Recognition of an Imm33 domain protein by a nanobody

A binder for an acidic, loop-rich surface must replace the water around its carboxylates and exposed backbone while also fitting the nonpolar side chains between them. This is the problem posed by the site considered here, on an immunity protein Imm33 domain-containing protein from Neisseriaceae. The binder is a nanobody of 116 residues.

Target sequence: MNAFAQALSSALDRCIATNTVAKQNRPVGFLYREAPVFENDSGWRFFSGDETDEYTDDPDNFSIVSLADIAKTNPETAALLSQPEGSAWELAEDGTFQTVADWQPQD

Starting nanobody: QLQLVESGGGLVQAGGSLRLSCTASGSSKAMGWFRQGPGKEREFVAVIFGSRATTYYVDSVKGRFTISRDNAKNTLYLQMNSLKSEDTAVYYCAAIKIGRRARRYWGKGTRVTVSS

In silico complex, binder last:
């Protein structure tokens, strides 16, 4: 990866999180990566994991936040952040993140 | 099933303006415009989020394009001013759902051709 590509990669430093994570500081319990939808979007989406479908259907319940800030407050997610688009993970009872086998974003 | 229908594309001279519209069959507070130029991948242009209508733009259109919406009509707009030949593309309206049932809804596109 050349220096120009690395500079562009570091500019992908934002993500979307539900307000349970972003504002209420609840731990991340579900995350996935999809294609970016705004400038500097890493594609990562973070959830506490207990949100209802009604809650996640409302964009007002989400915030655009720093990917680094999420990783700092949820260090167990940091190792997953290099995973590609289409990756989805949920927190198991043993405290480890495991892949979500049936999850696929619809296009 | 959310359906999106774009309109307003056409042929315009460089420096000109066009206004694109996208009528949605239902309410969505997370919508945007993407475009695909000749021989290129589809790229993000602009998005509008939430009731506060927070907007984001790709750098190449900042100051020239304005995204807006009319919630009463379920209609998304893209005002395109100071058009350049590089803006020639098929423009797609999109609605975005985030969550375990993540989905993107796409219109069929409207063509914009900017001639010099």
């Amino acid at each position: 990866m050349n220096a120009f590509a690395q500079a562009l990669s570091s500019a992908l430093d934002r993500c979307i999180a539900t307000n349970t994570v972003a504002k209420q500081n609840r731990p991340v319990g579900f995350l996935y990566r999809e294609a970016p939808v705004f400038e500097n979007d890493s594609g990562w989406r973070f959830f506490s994991g207990d949100e209802t479908d009604e809650y996640t259907d409302d964009p007002d319940n989400f915030s655009i936040v720093s990917l680094a800030d999420i990783a700092k407050t949820n260090p167990e997610t940091a190792a997953l952040l290099s995973q590609p688009e289409g990756s989805a993970w949920e927190l198991a009872e043993d405290g480890t993140f495991q892949t979500v086998a049936d999850w696929q974003p619809q296009d | 099933q959310l359906q999106l229908v774009e309109s307003g594309g056409g042929l315009v001279q460089a420096g000109g303006s066009l206004r694109l519209s996208c009528t949605a069959s239902g309410s969505s507070k997370a919508m945007g415009w993407f475009r695909q130029g000749p021989g290129k991948e589809r790229e993000f242009v602009a998005v509008i989020f939430g009731s506060r209508a927070t907007t984001y733009y790709v750098d190449s259109v900042k100051g020239r394009f304005t995204i807006s919406r009319d919630n009463a009509k379920n209609t998304l707009y893209l005002q395109m001013n100071s058009l350049k030949s590089e803006d020639t593309a098929v423009y797609y309206c999109a609605a975005i759902k985030i969550g375990r049932r993540a989905r993107r809804y796409w219109g069929k596109g409207t063509r914009v051709t900017v001639s010099s």

Residues are numbered sequentially along each chain, without an antibody numbering scheme. All structures and binding outcomes are computational estimates, and none has been measured. Each step mutates the parent sequence, meaning the best design up to that point, and is judged against it.

Step 1. G99S adds a side chain in CDR3, the nanobody's third binding loop, where the glycine backbone hydrogen-bonds to target Y32. The variant is predicted to bind worse and is dropped. It has no reliably modelled position on the target, so the cause is uncertain, but the loop may need glycine's small size or conformational freedom.

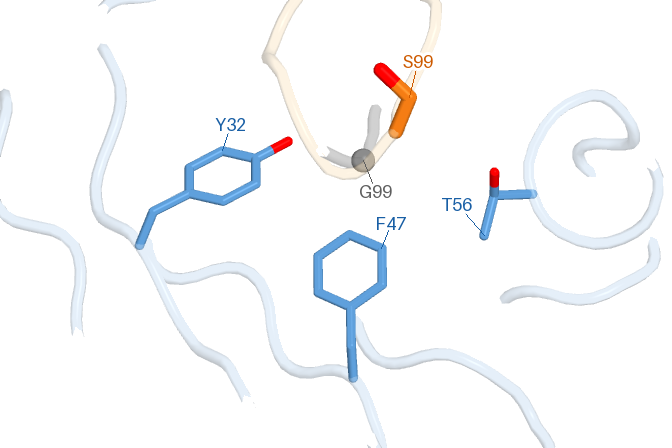
G99S beside target Y32, F47 and T56, with the old residue gray, the new one orange and the target's residues blue. These views use one predicted model apiece and draw its polar contacts as dashes; a bond that most other predictions lack is treated as absent in the text.

Step 2. R103H replaces a CDR3 arginine that rests against target Q106. The computed verdict is an impaired binder, and arginine stays. No dependable bound arrangement emerges. Histidine is shorter and mostly neutral, so lost reach or lost positive charge may be responsible.

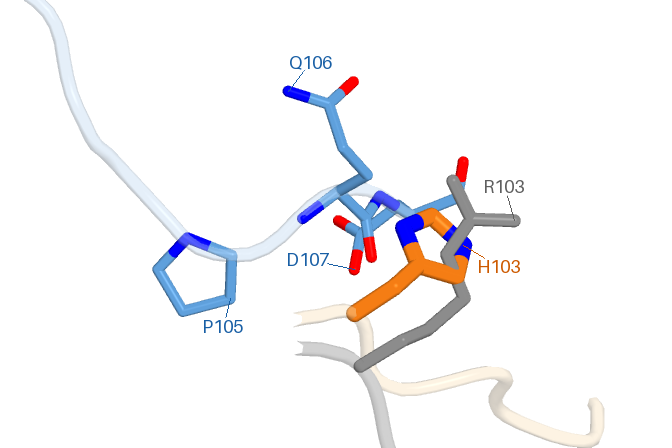
R103H with target P105, Q106 and D107.

Step 3. G50Y+K97A changes a CDR2 glycine that grazes target P59 and D60, and a CDR3 lysine in marginal contact with target D57. If tested, the pair is expected to come out behind the parent sequence, which is retained. The modelled complex is uncertain. Crowding by tyrosine and the loss of a cation are both plausible, and their effects cannot be separated.

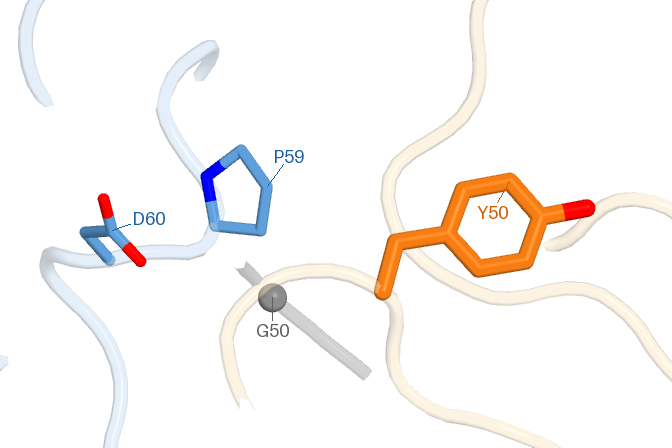
G50Y with target P59 and D60.

Step 4. R100I removes a CDR3 arginine that lies against target F30, forms a salt bridge with target E90 and hydrogen-bonds through its backbone to target W103. Predicted affinity declines, and the mutation is discarded. The new contacts cannot be assigned, but isoleucine offers only nonpolar surface, which suggests that arginine's charge or length matters.

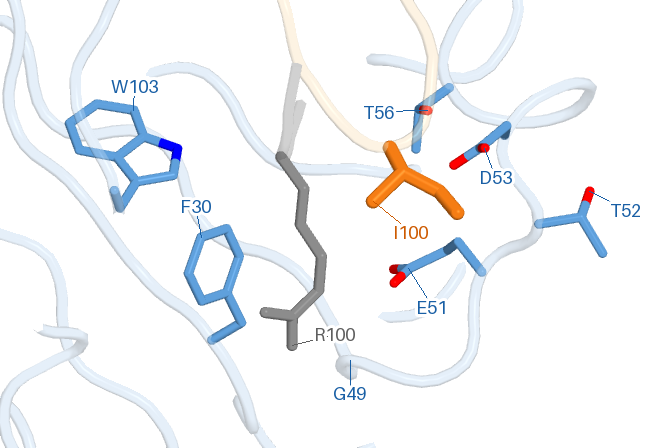
R100I, superimposed on the earlier design's pose, with target F30, E51, D53 and W103.

Step 5. I98Y+R100Y replaces the same arginine together with binder I98, which sits among target I16, R45, F47 and F62. Relative to the parent sequence, the pair weakens the predicted association and is not kept. No trustworthy binding geometry results. The rings may be hard to accommodate and the salt bridge is forfeited, but neither mutation can be blamed alone.

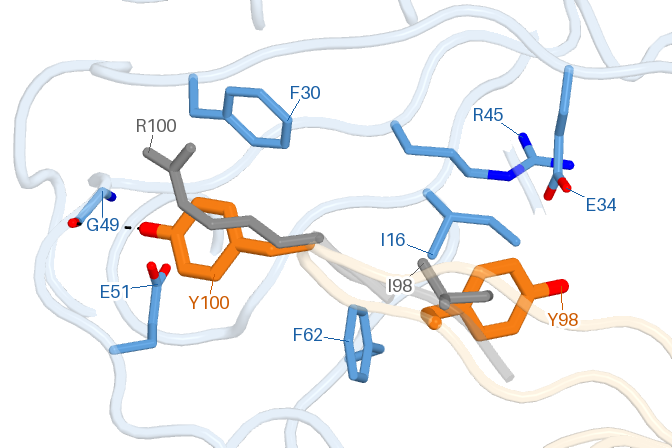
I98Y+R100Y with target I16, F30, R45, E51 and F62.

Step 6. Y56D puts a carboxylate just beyond CDR2, where the tyrosine lies against target F38 and I64. The variant is predicted to bind far better and becomes the parent sequence. Binder D56 still touches target F38, and adds a salt bridge to target R14 and a hydrogen bond to the backbone of target E39. The gain probably reflects local complementarity, since even an acidic protein can offer a basic partner to a well-placed aspartate.

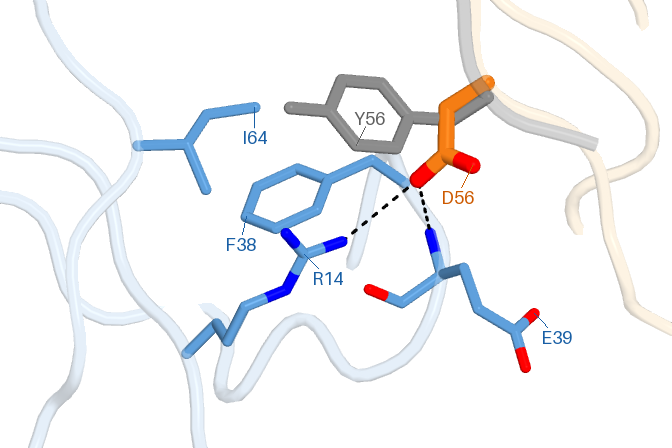
Y56D with target R14, F38, E39 and I64.

Step 7. A102P alters a CDR3 alanine that touches target Y32 and P105 and shares a backbone hydrogen bond with target Q106. The computed verdict is an improved binder, and A102P is carried forward with Y56D. Proline keeps those contacts and also reaches target E34 and W103. Elsewhere, binder K29 gains salt bridges to target D58 and D60, and binder R101 bonds to the backbone of target Q104, while binder D56 leaves target F38 and binder I98 leaves target R45 and F47. The ring likely fills space and steadies the loop in a suitable shape.

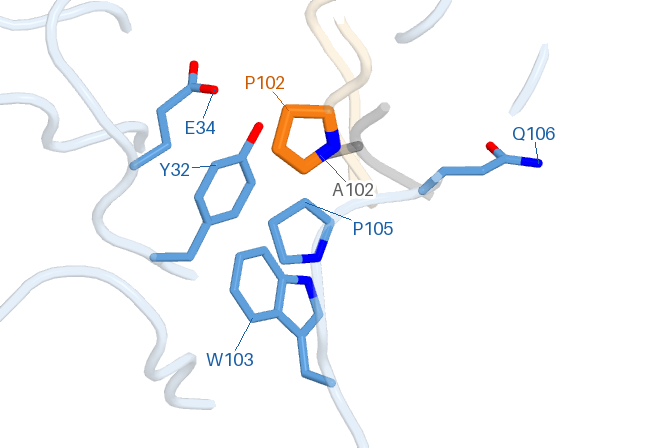
A102P with target Y32, E34, W103, P105 and Q106.

Step 8. G50N+R101Q changes the glycine at the edge of target P59 and D60, and a CDR3 arginine that touches target W103 and bonds to the backbone of target Q104. The pair is expected to come out ahead of the parent sequence, and both mutations are adopted. Asparagine settles against target P59 and D60, while glutamine keeps the hydrogen bond but gives up the tryptophan contact. Binder F49, D56 and I98 also pick up contacts with target I16, F38 and P59, respectively. A closer fit around CDR2 may explain the gain, although neither mutation is tested alone.

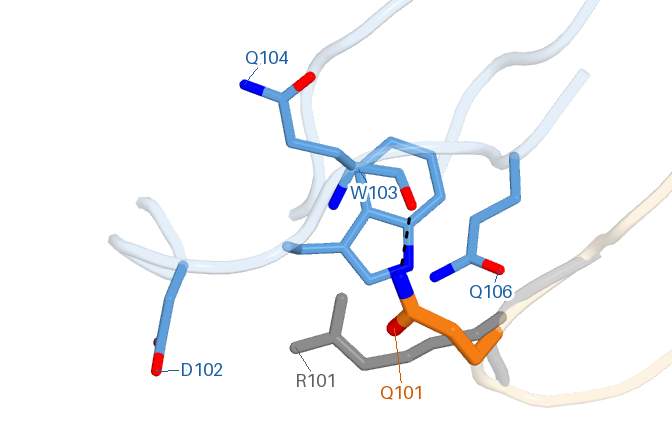
R101Q with target D102, W103, Q104 and Q106.

Step 9. A30L enlarges a CDR1 alanine that only brushes target P59. Predicted affinity declines sharply, so alanine remains. Leucine finds no stable partner. Binder K29 loses its salt bridge to target D60 and binder F49 leaves target I16 and F62, although binder R52 and I98 now meet target D60 and R45, respectively. The added bulk seems to shift the neighboring loops.

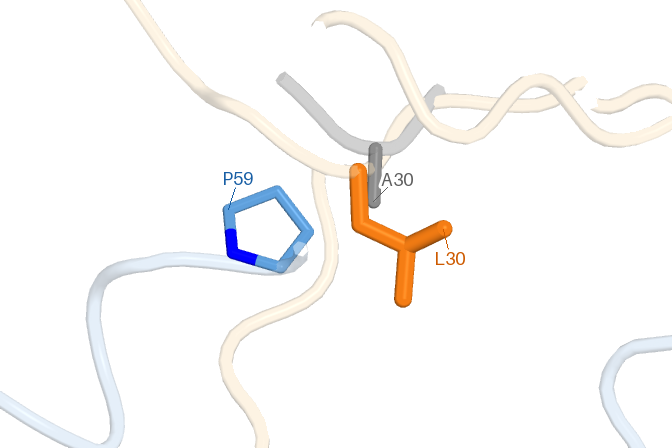
A30L with target P59.

Step 10. R100Y, now on its own, replaces an arginine that in this parent sequence lies against target F30 and F47, pairs with target E51 and bonds through its backbone to target W103. The mutation greatly weakens the predicted association and is rejected. Tyrosine keeps the aromatic contacts and the backbone bond, touches target T56 and hydrogen-bonds to target E51, while binder I98 loses target P59. The new hydrogen bonds apparently cannot make up for the salt bridge.

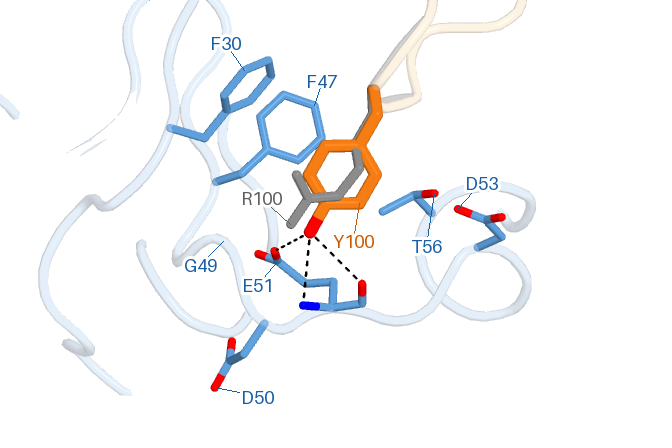
R100Y with target F30, F47, E51 and T56.

Step 11. V47A trims a framework valine just before CDR2 that has only glancing contact with target V37 and F38. The variant is predicted to bind far worse and is dropped. Its placement is unresolved, and such light contacts do not explain so large a loss. Valine may support the nanobody's own binding face.

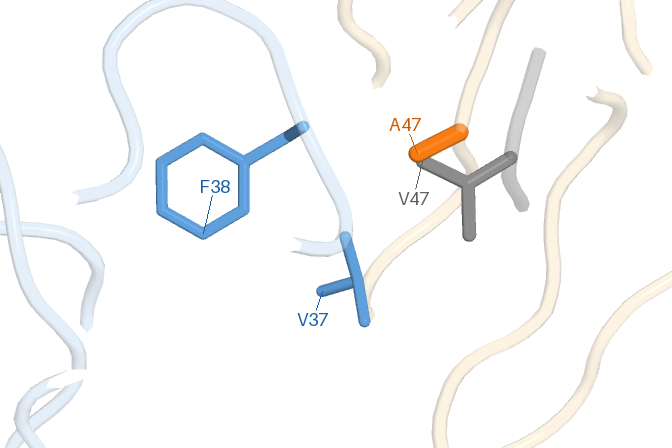
V47A with target V37 and F38.

Step 12. R104N shortens a CDR3 arginine that forms a salt bridge with target E34, touches target A35 and bonds to its backbone, and pairs backbone to backbone with target Q106. It also lies near the like charge of target R45. The computed verdict is a severely impaired binder, and arginine stays. The variant has no well-defined complex. Asparagine cannot supply the salt bridge, and that loss presumably outweighs any relief of repulsion.

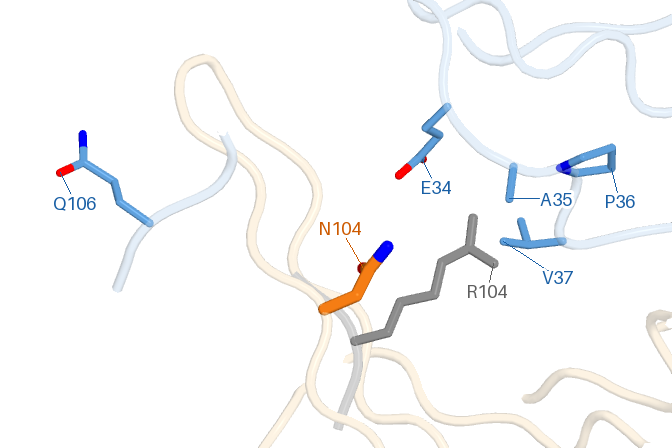
R104N with target E34, A35 and Q106.

Step 13. P102G removes the ring that nestles among target Y32, E34, W103 and P105, at a position whose backbone bonds to target Q106. If tested, it is expected to fall far behind the parent sequence, so proline is retained. No reliable contacts can be read from the model. Glycine probably both empties the niche and loosens the loop, consistent with the predicted order of proline, then alanine, then glycine.

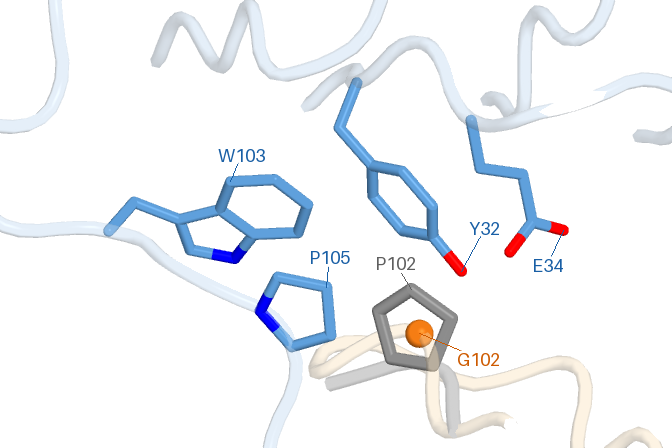
P102G with target Y32, E34, W103 and P105.

Step 14. F49I+S51D changes a CDR2 phenylalanine that covers target I16 and F62, and a serine that hydrogen-bonds to target D60 through both backbone and side chain. Predicted affinity declines steeply, and the pair is discarded. Neither new residue holds a lasting contact, binder N50 leaves target P59 and D60, and binder I98 also leaves target P59. Repulsion between aspartates, loss of the ring, or both could dislodge the loop.

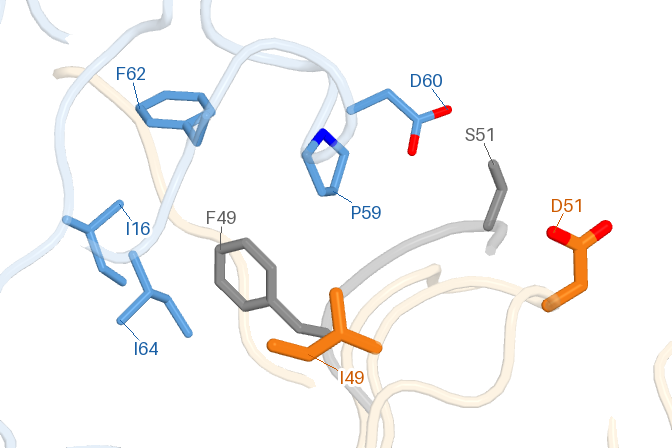
F49I+S51D with target I16, P59, D60 and F62.

Step 15. I98F+Q101D replaces the isoleucine now lodged against target I16, P59 and F62, and the glutamine bonded to the backbone of target Q104. Relative to the parent sequence, the pair greatly weakens the modelled association and is set aside. Phenylalanine trades target P59 for target R45, and aspartate has no consistent partner. Binder R100 loses target F47 and its bond to target W103, and binder P102 loses target E34. Either the bulk or the negative charge may be unseating CDR3.

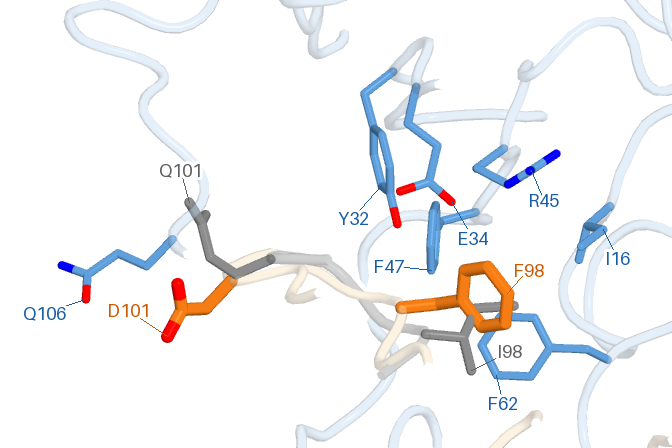
I98F+Q101D with target I16, E34, R45, F47 and F62.

Step 16. R100H substitutes an imidazole for the arginine that spans target F30 and F47 and pairs with target E51. The variant is predicted to bind far worse and is dropped. Its binding mode is uncertain. Like isoleucine and tyrosine, histidine lacks a long chain ending in a dependable positive charge, which is the likely common deficit.

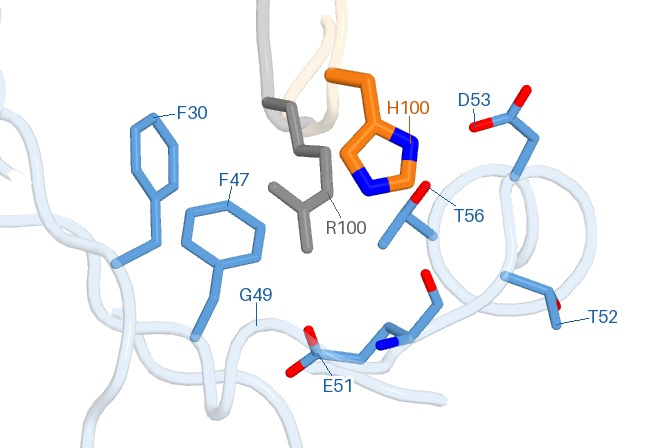
R100H with target F30, F47, E51 and D53.

Step 17. I98T places a smaller, polar side chain where isoleucine meets target I16, P59 and F62. The computed verdict is a strongly impaired binder, and isoleucine stays. The model gives no secure placement. Threonine preserves the branching but offers less hydrocarbon and brings a hydroxyl, which probably suits this nonpolar patch poorly.

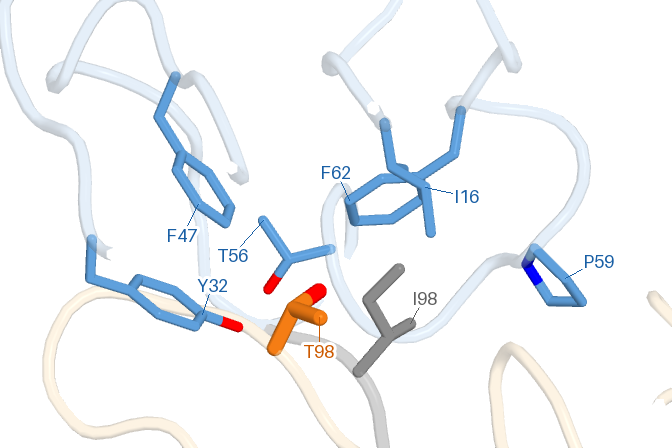
I98T with target I16, F47, P59 and F62.

Step 18. A30F+P102Y introduces aromatic rings at the alanine that skims target P59 and at the proline surrounded by target Y32, E34, W103 and P105. The pair is expected to finish far behind the parent sequence and is not adopted. No credible bound geometry is found. Either mutation could be responsible, given the predicted losses with A30L and P102G.

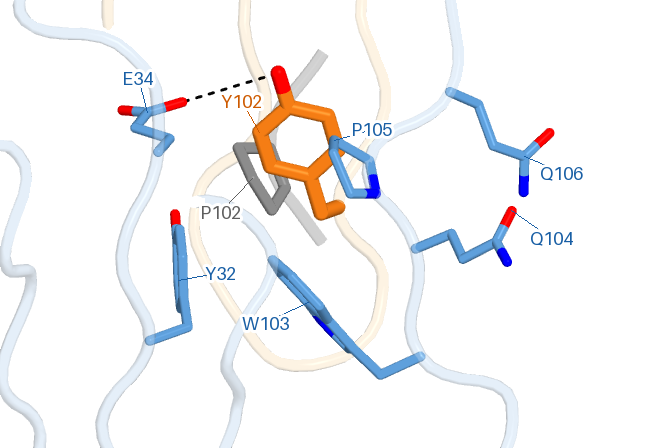
P102Y with target Y32, E34, W103 and P105.

Step 19. R103K exchanges one cation for another at the CDR3 position resting against target Q106. Predicted affinity holds about steady, and the parent sequence stands. Lysine keeps that contact, while binder F49 moves from target I16 and F62 to target F38, and binder I98 loses target P59. Taken with R103H, this suggests that a long, positive side chain is sufficient here.

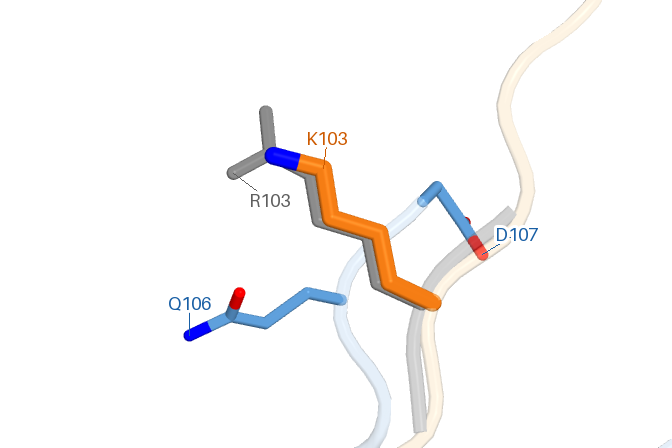
R103K with target Q106 and D107.

The best design overall is that of step 8, which carries G50N+Y56D+R101Q+A102P. It is predicted to bind far better than the starting nanobody, and its interface is modelled with confidence.

Final sequence: QLQLVESGGGLVQAGGSLRLSCTASGSSKAMGWFRQGPGKEREFVAVIFNSRATTDYVDSVKGRFTISRDNAKNTLYLQMNSLKSEDTAVYYCAAIKIGRQPRRYWGKGTRVTVSS

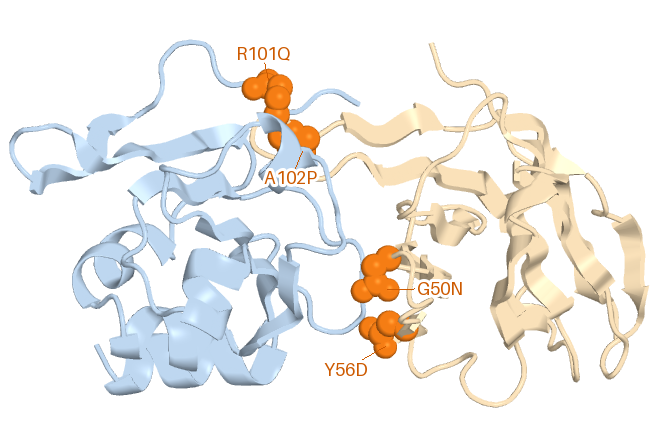
The whole final complex, with the target pale blue, the binder pale orange and the side chains that differ from the start shown as orange spheres.

For this target, the predictions favor a closely fitted CDR3. On the binder, that means a medium-sized aliphatic residue at 98 against target I16, P59 and F62, glycine at 99 beside target Y32, and proline at 102 among target Y32, W103 and P105. Arginine is preferred at binder positions 100 and 104, where it combines nonpolar contact with salt bridges to target E51 and E34, respectively. Position 103 accepts arginine or lysine.

Outside CDR3, the predictions favor aspartate at binder position 56, facing target R14. They also favor asparagine at 50 with glutamine at 101, and retaining phenylalanine at 49 with serine at 51, although each pair is judged only as a pair. Binder position 30 is best left small, and position 47 as valine.

The changes to avoid, by these predictions, are removing the long cations at 100, 103 and 104, making 98 small and polar, and making 102 flexible. Every variant that adds an aromatic ring also fares worse, as do those with aspartate at 51 or 101, though most of these carry a second mutation. Charge appears to help where the target offers a specific partner for it.